Q: The target is an EamA domain-containing protein: MPSLPAATVYAFGFTSFLFGITTLLNPSHGLEALSLHPGARPAVISSSLAAVAMGIYYALAAYQENRAFFWLTVPMRSLTATVFLGMGGGWMAPGVWEGAGAMLTLGALLWEGREKARRAGMKERGG

The starting binder is a nanobody: DVQLVESGGGLVQPGGSLRLSCAASGRPLYGYLLGWFRQAPGKEREFIGAINWGGGSTYYAVSEKGRFTISRDNSKNTLYLQMNSLRPEDTAVYYCAADYDTAGAANDLYYDYWGQGTLVTVSS

Predicted structure:
């Protein structure tokens, strides 16, 4: 089973991949979901490809248990959340999703570190 | 989860050499630190060395430098410990261990996955 931090990264990777695929197959849906002008269609297609790639890369990093990658997602997704929330309107939902995801991954990483320290401390006291 | 099986232990004469193997399975090892420990009768478990599987960086206990070499074979998911110039005081049960985290590589309390051990006896 994946570690808790890896599981949070898998969840983002899956949703990013799914969003990218569905939007690439139906760009009009993506334009509607983000309240975008039809003239933004090429940008939506381009970002859909990026979302697919990001989904695959996150899944690979999660499979590898790559904690350097997990730690990097925290500030990067937090920045994304800040920008999206600042844009408001239709971007509030993706902003919350990015922010919540970053906090979940951060929480998982911190919990893992504390749990390992707790177990080490218990072993020293009880042997 | 990661399963570890040590092999290659046995009886060897002083001054001899022995190569231990640790077959790993269950998950890709890329993000893992794999280490070797030993425990002689009546003594605390002792760190020998470890390898960061993905990057290939090795770490050795100061006391073991020069005699023991850690290596890996990615195609077989196998960790190796080459032990040279063996002495009777190297007699111990040798353990392979794995952990997600490279912090505290020498601290056995941080390793979550362990093999059952292989006995190495160095004796005439």
């Amino acid at each position: 089973m994946p570690s808790l931090p890896a599981a949070t990264v898998y969840a983002f990777g899956f949703t990013s991949f799914l969003f990218g695929i569905t939007t690439l197959l139906n760009p009009s849906h993506g334009l509607e979901a983000l309240s975008l002008h039809p003239g933004a269609r090429p940008a939506v297609i381009s970002s859909s490809l990026a979302a697919v790639a990001m989904g695959i890369y996150y899944a690979l990093a999660a499979y590898q248990e790559n904690r350097a990658f997990f730690w990097l997602t925290v500030p990067m997704r937090s920045l994304t959340a800040t920008v999206f929330l600042g844009m408001g309107g239709g971007w509030m939902a993706p902003g919350v999703w990015e922010g919540a995801g970053a906090m979940l991954t951060l929480g998982a990483l911190l919990w893992e570190g504390r749990e390992k320290a707790r177990r080490a401390g218990m072993k020293e006291r009880g042997g | 989860d990661v399963q570890l099986v040590e092999s290659g232990g046995g009886l060897v004469q002083p001054g001899g050499s022995l190569r231990l193997s640790c077959a790993a399975s269950g998950r890709p090892l890329y993000g893992y630190l794999l280490g070797w420990f030993r425990q002689a009768p009546g003594k605390e478990r002792e760190f020998i060395g470890a390898i960061n599987w993905g990057g290939g960086s090795t770490y050795y206990a100061v006391s073991e430098k020069g005699r023991f070499t850690i290596s890996r074979d990615n195609s077989k998911n196998t960790l190796y410990l080459q032990m040279n110039s063996l002495r009777p005081e190297d007699t111990a049960v040798y353990y392979c261990a794995a952990d997600y985290d490279t912090a505290g590589a020498a601290n056995d309390l941080y390793y979550d996955y362990w093999g059952q051990g292989t006995l190495v006896t160095v004796s005439s």

Which part of the target matters here?

A: The site takes in target M1, P2 and S3, the stretch from Y63 to R67, where helical residues flank a short loop, and a mostly helical region from E112 to G127 that includes the positively charged K116, R119 and K123. Numbering runs sequentially along each chain, with no antibody scheme. All structures, and all verdicts on whether binding rises, falls or holds, are computed rather than measured.

Q: Should I expect T102->Q, in the binder's CDR3, to boost binding?

A: No, expect a decline from the starting design. Glutamine offers a longer polar side chain, but neither version can be placed reliably on the target, so contacts cannot explain the loss.

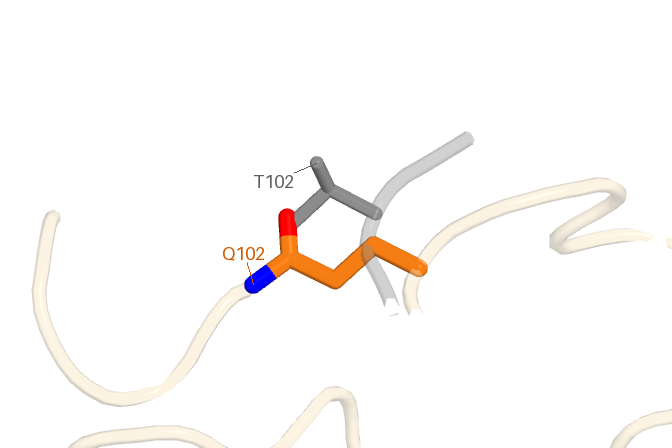
T102->Q has no target residue near enough to draw; close-ups show the old side chain in gray, the new in orange and any target residues in blue. The close-ups each come from a single predicted structure, whose polar contacts are dashed; some don't hold up in repeat predictions, and the text doesn't count them.

Q: Is the D99->H mutant, also in CDR3, a stronger binder?

A: No, it is predicted to be weaker than the start. A negative carboxylate gives way to a mostly neutral ring, but its partners are unknown while the docking stays uncertain.

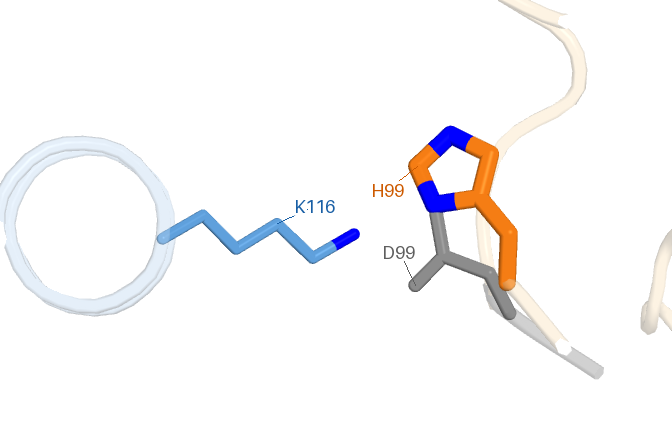
D99->H is shown with target K116.

Q: Up, down or flat: how does N52->R in CDR2 affect binding?

A: Flat, by prediction, so the starting design stays. A long, positive side chain replaces a small amide without settling how the nanobody sits.

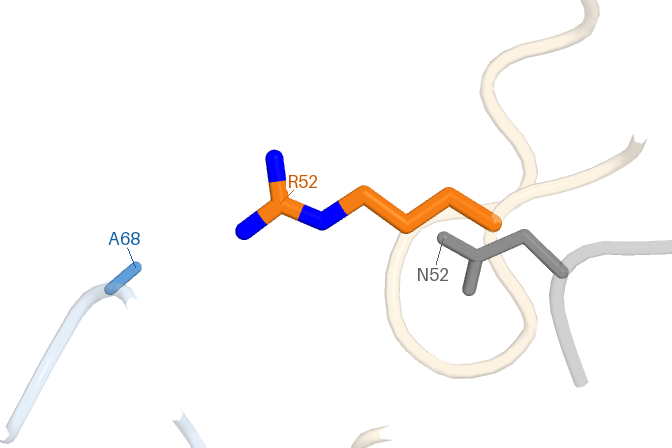
N52->R is shown with target A68.

Q: Would you expect G31->K in CDR1 to destabilise the complex?

A: Yes, it is likely destabilised relative to the start. Lysine adds bulk and charge and restricts the backbone, though without a trustworthy arrangement none of these can be singled out.

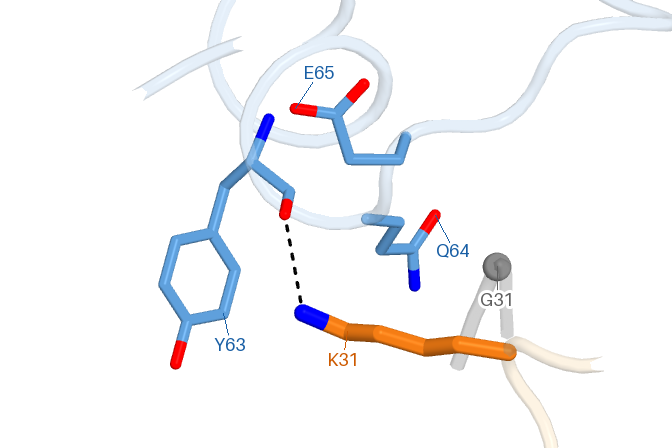
G31->K is shown with target Y63, Q64 and E65.

Q: Is it true that Y30->N/L109->W would leave binding unaffected?

A: No, predicted binding drops below that of the start. CDR1 loses an aromatic ring while CDR3 gains one. The binding mode remains unresolved, and either substitution could be responsible.

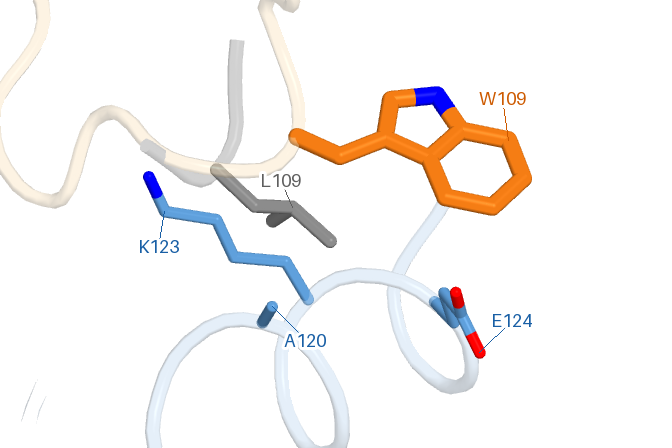
L109->W is shown with target A120, K123 and E124.

Q: Should I expect a boost from P28->I/Y32->F in CDR1?

A: Yes, a large boost is predicted, and this becomes the best design so far. The nanobody now takes a definite position, with its I28 against target Y63, a natural pairing of a branched hydrocarbon and an aromatic ring. Binder F32, which lacks tyrosine's hydroxyl, makes no consistent contact. This mutant alone cannot divide the credit.

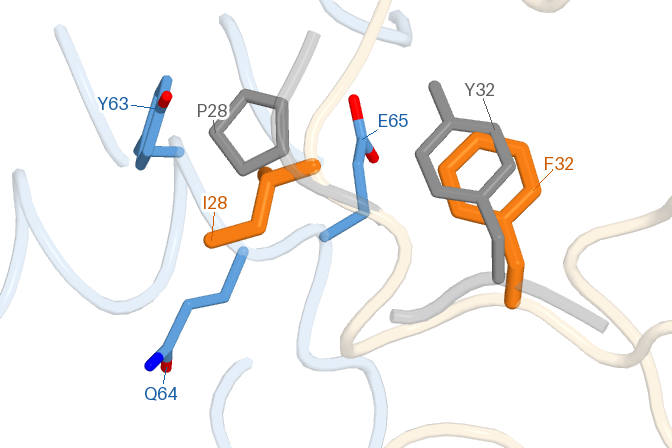
P28->I/Y32->F is shown with target Y63, Q64 and E65.

Q: Does adding Y100->Q in CDR3 make a stronger binder?

A: No, the prediction is for a much weaker one. Binder Y100 rests against target S3, E65 and R67, and with glutamine the nanobody no longer docks convincingly. The broad ring probably links the target's N-terminus and loop region in a way that a slim amide cannot.

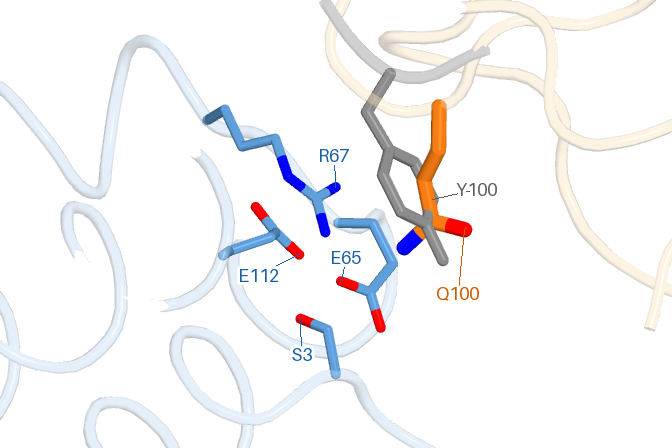
Y100->Q is shown with target S3, E65, R67 and E112.

Q: Up, down or flat: what does N52->R do now that the binder has I28 and F32?

A: Up, in the predictions, and it joins the best design so far. Neither asparagine nor arginine holds a contact with the target, so the interface offers no direct explanation. The same substitution was neutral earlier, which shows that an effect can depend on the rest of the sequence.

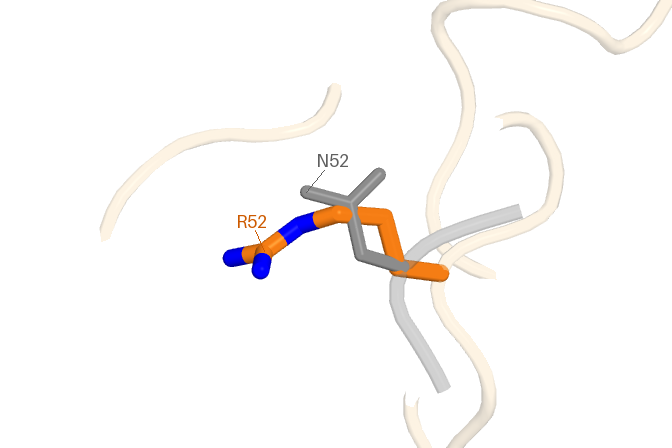
N52->R is shown with no target residue close enough to draw.

Q: Would you expect N107->T in CDR3 to destabilise the complex?

A: No, stability likely stays about the same, and N107 is retained. The asparagine only grazes target A120 and threonine has no lasting contact, so there seems little to lose.

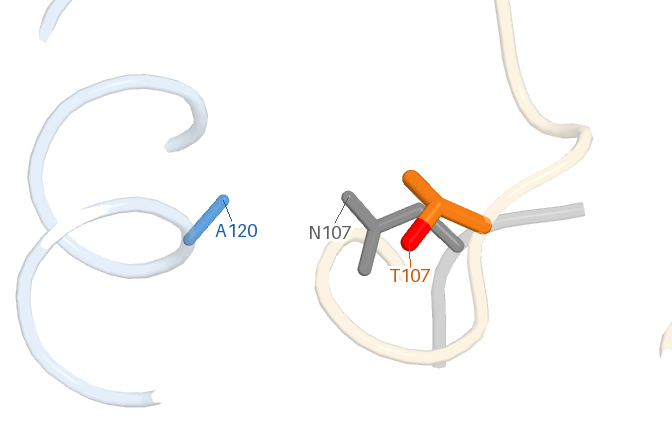
N107->T is shown with target A120.

Q: Is it true that F32->Y/D99->T would leave binding unaffected?

A: No, computed binding drops sharply. Binder D99 forms a salt bridge with target K116, which threonine reduces to a hydrogen bond. At binder position 32, either ring just brushes target E65. Losing the charge pair is a plausible cause, but the restored hydroxyl may also cost something.

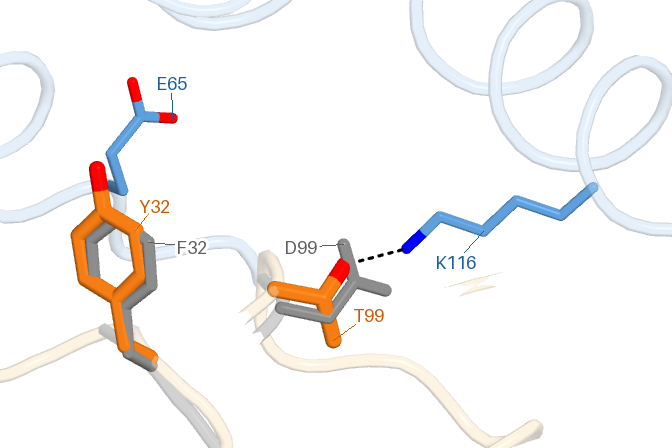
F32->Y/D99->T is shown with target E65 and K116.

Q: Should I expect Y30->S in CDR1 to boost binding?

A: No, expect a steep decline. Binder Y30 lies against target Q64, which serine hardly reaches. The backbone hydrogen bond from binder L109 to target R119 also disappears, suggesting that the ring helps position the nanobody across the wider site.

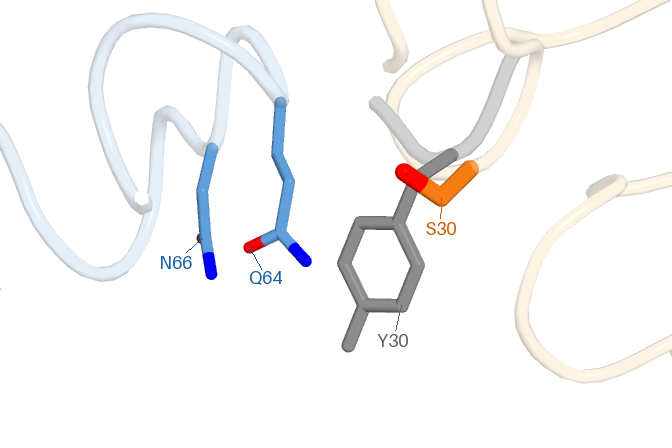
Y30->S is shown with target Q64 and N66.

Q: Is the I28->P mutant, which restores the original proline, a stronger binder?

A: No, it is modelled as far weaker, which isolates the value of I28. Proline still meets target Y63, and binder Y30 even gains contact with target N66, so the contacts do not account for the loss. Proline's rigid backbone may hold CDR1 in a less suitable shape.

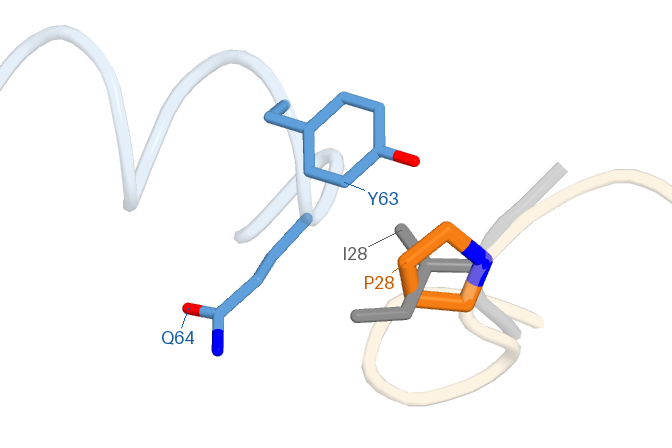
I28->P is shown with target Y63 and Q64.

Q: Up, down or flat for I28->T/L33->T, both in CDR1?

A: Down, by prediction. Threonine keeps isoleucine's contact with target Y63, and binder position 33 has no regular target partner either way. However, binder R27 loses its hydrogen bond to the target M1 backbone and its packing against target E65. Making two hydrophobic positions more polar may shift the loop, though their effects cannot be separated.

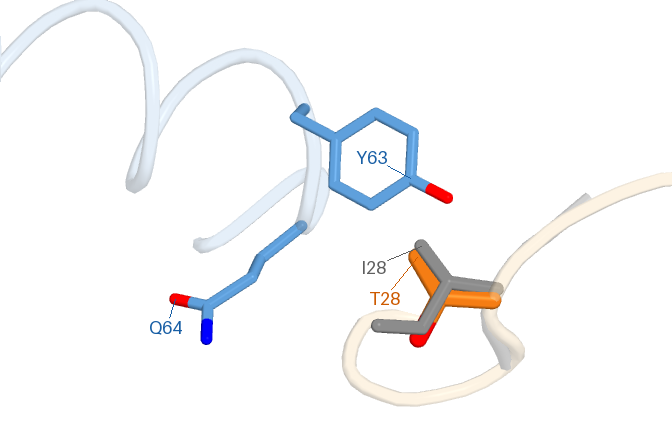
I28->T is shown with target Y63 and Q64.

Q: Would you expect Y100->R to destabilise the complex?

A: Yes, severe destabilisation is expected. Tyrosine's fit against target S3, E65 and R67 gives way to an uncertain docking. Arginine could in principle pair with E65, but it would also bring positive charge near R67. Since glutamine fares badly too, the missing ring is the simplest shared explanation.

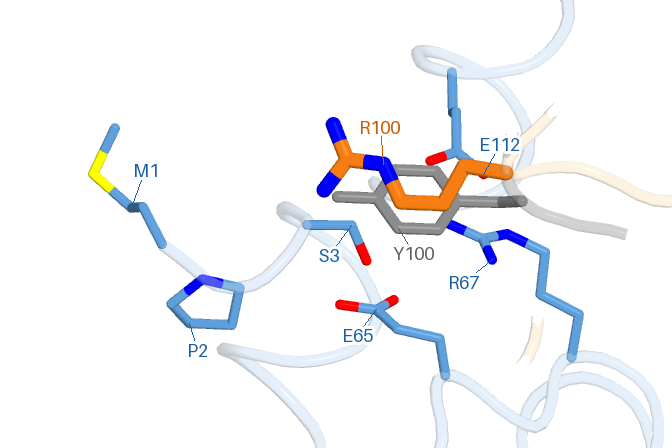
Y100->R is shown with target M1, P2, S3, E65, R67 and E112.

Q: Is it true that L109->V in CDR3 would leave binding unaffected?

A: No, predicted binding rises, making this the best design so far. Valine keeps leucine's backbone hydrogen bond to target R119 and its packing against R119 and K123, while giving up target A120. The shorter side chain may sit more comfortably along the hydrocarbon stems of those two charged residues.

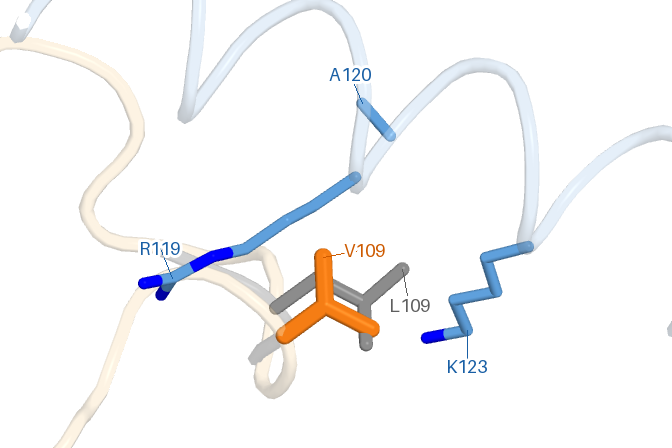
L109->V is shown with target R119, A120 and K123.

Q: Should I expect F32->N to boost binding?

A: No, expect a large decline. Binder F32 only skims target E65, yet with asparagine the nanobody has no dependable placement. So light a contact hardly explains that, and the ring may instead support the binder's own loops.

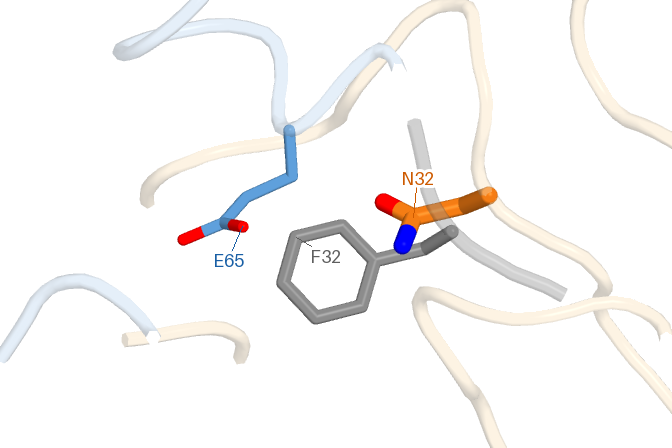
F32->N is shown with target E65.

Q: Is the A103->V mutant, in CDR3, a stronger binder?

A: No, it is predicted to bind about as well, and A103 stays. Neither residue engages the target consistently, so the added hydrophobic bulk probably goes unused.

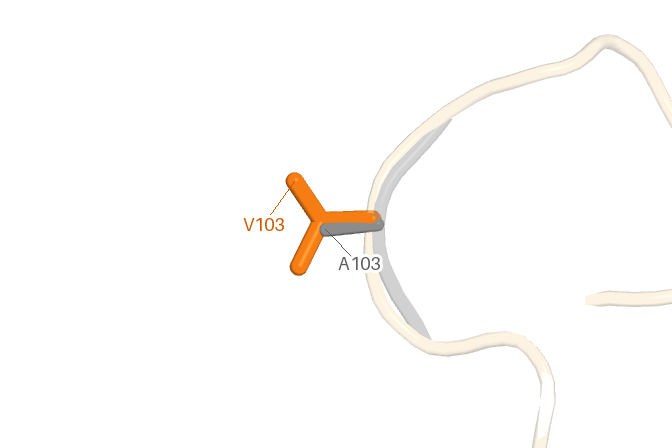
A103->V is shown with no target residue within drawing range.

Q: Which design is best overall?

A: The one carrying P28->I/Y32->F/N52->R/L109->V: DVQLVESGGGLVQPGGSLRLSCAASGRILYGFLLGWFRQAPGKEREFIGAIRWGGGSTYYAVSEKGRFTISRDNSKNTLYLQMNSLRPEDTAVYYCAADYDTAGAANDVYYDYWGQGTLVTVSS

It is predicted to bind far better than the start, with moderate confidence in the modelled interface.

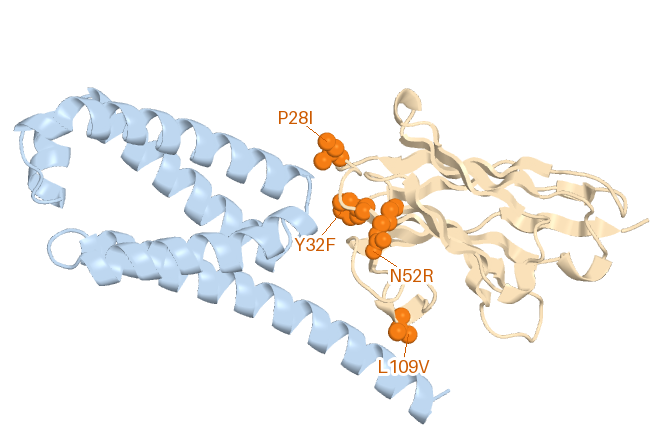
The whole final complex shows the target in pale blue, the binder in pale orange and the side chains that differ from the start as orange spheres.

Q: What does this target want from a binder?

A: Around the target's loop and N-terminus, the predictions favor hydrophobic and aromatic packing: binder I28 on target Y63, binder Y30 on target Q64 and N66, and binder Y100 across target S3, E65 and R67. Polar contacts surround these. Binder D1 and R27 hydrogen-bond to the target M1 backbone, R27 forms a salt bridge with target E65, and binder G31 pairs backbone to backbone with target Q64.

Along the positive helix, they favor acidic partners, with binder D99, D108 and D112 meeting target K116, K123 and R119 respectively, although the contributions of D108 and D112 are untested. A compact valine suits binder position 109. Its backbone hydrogen-bonds to target R119, as that of binder Y110 does to target K116, and binder N107 adds a hydrogen bond to target K123.

They also favor binder F32 and, alongside the improved CDR1, R52, despite little or no direct contact. They argue against proline at binder position 28, against trading the rings at 30, 32 or 100 for nonaromatic polar side chains, and, more tentatively, against removing the negative charge at 99.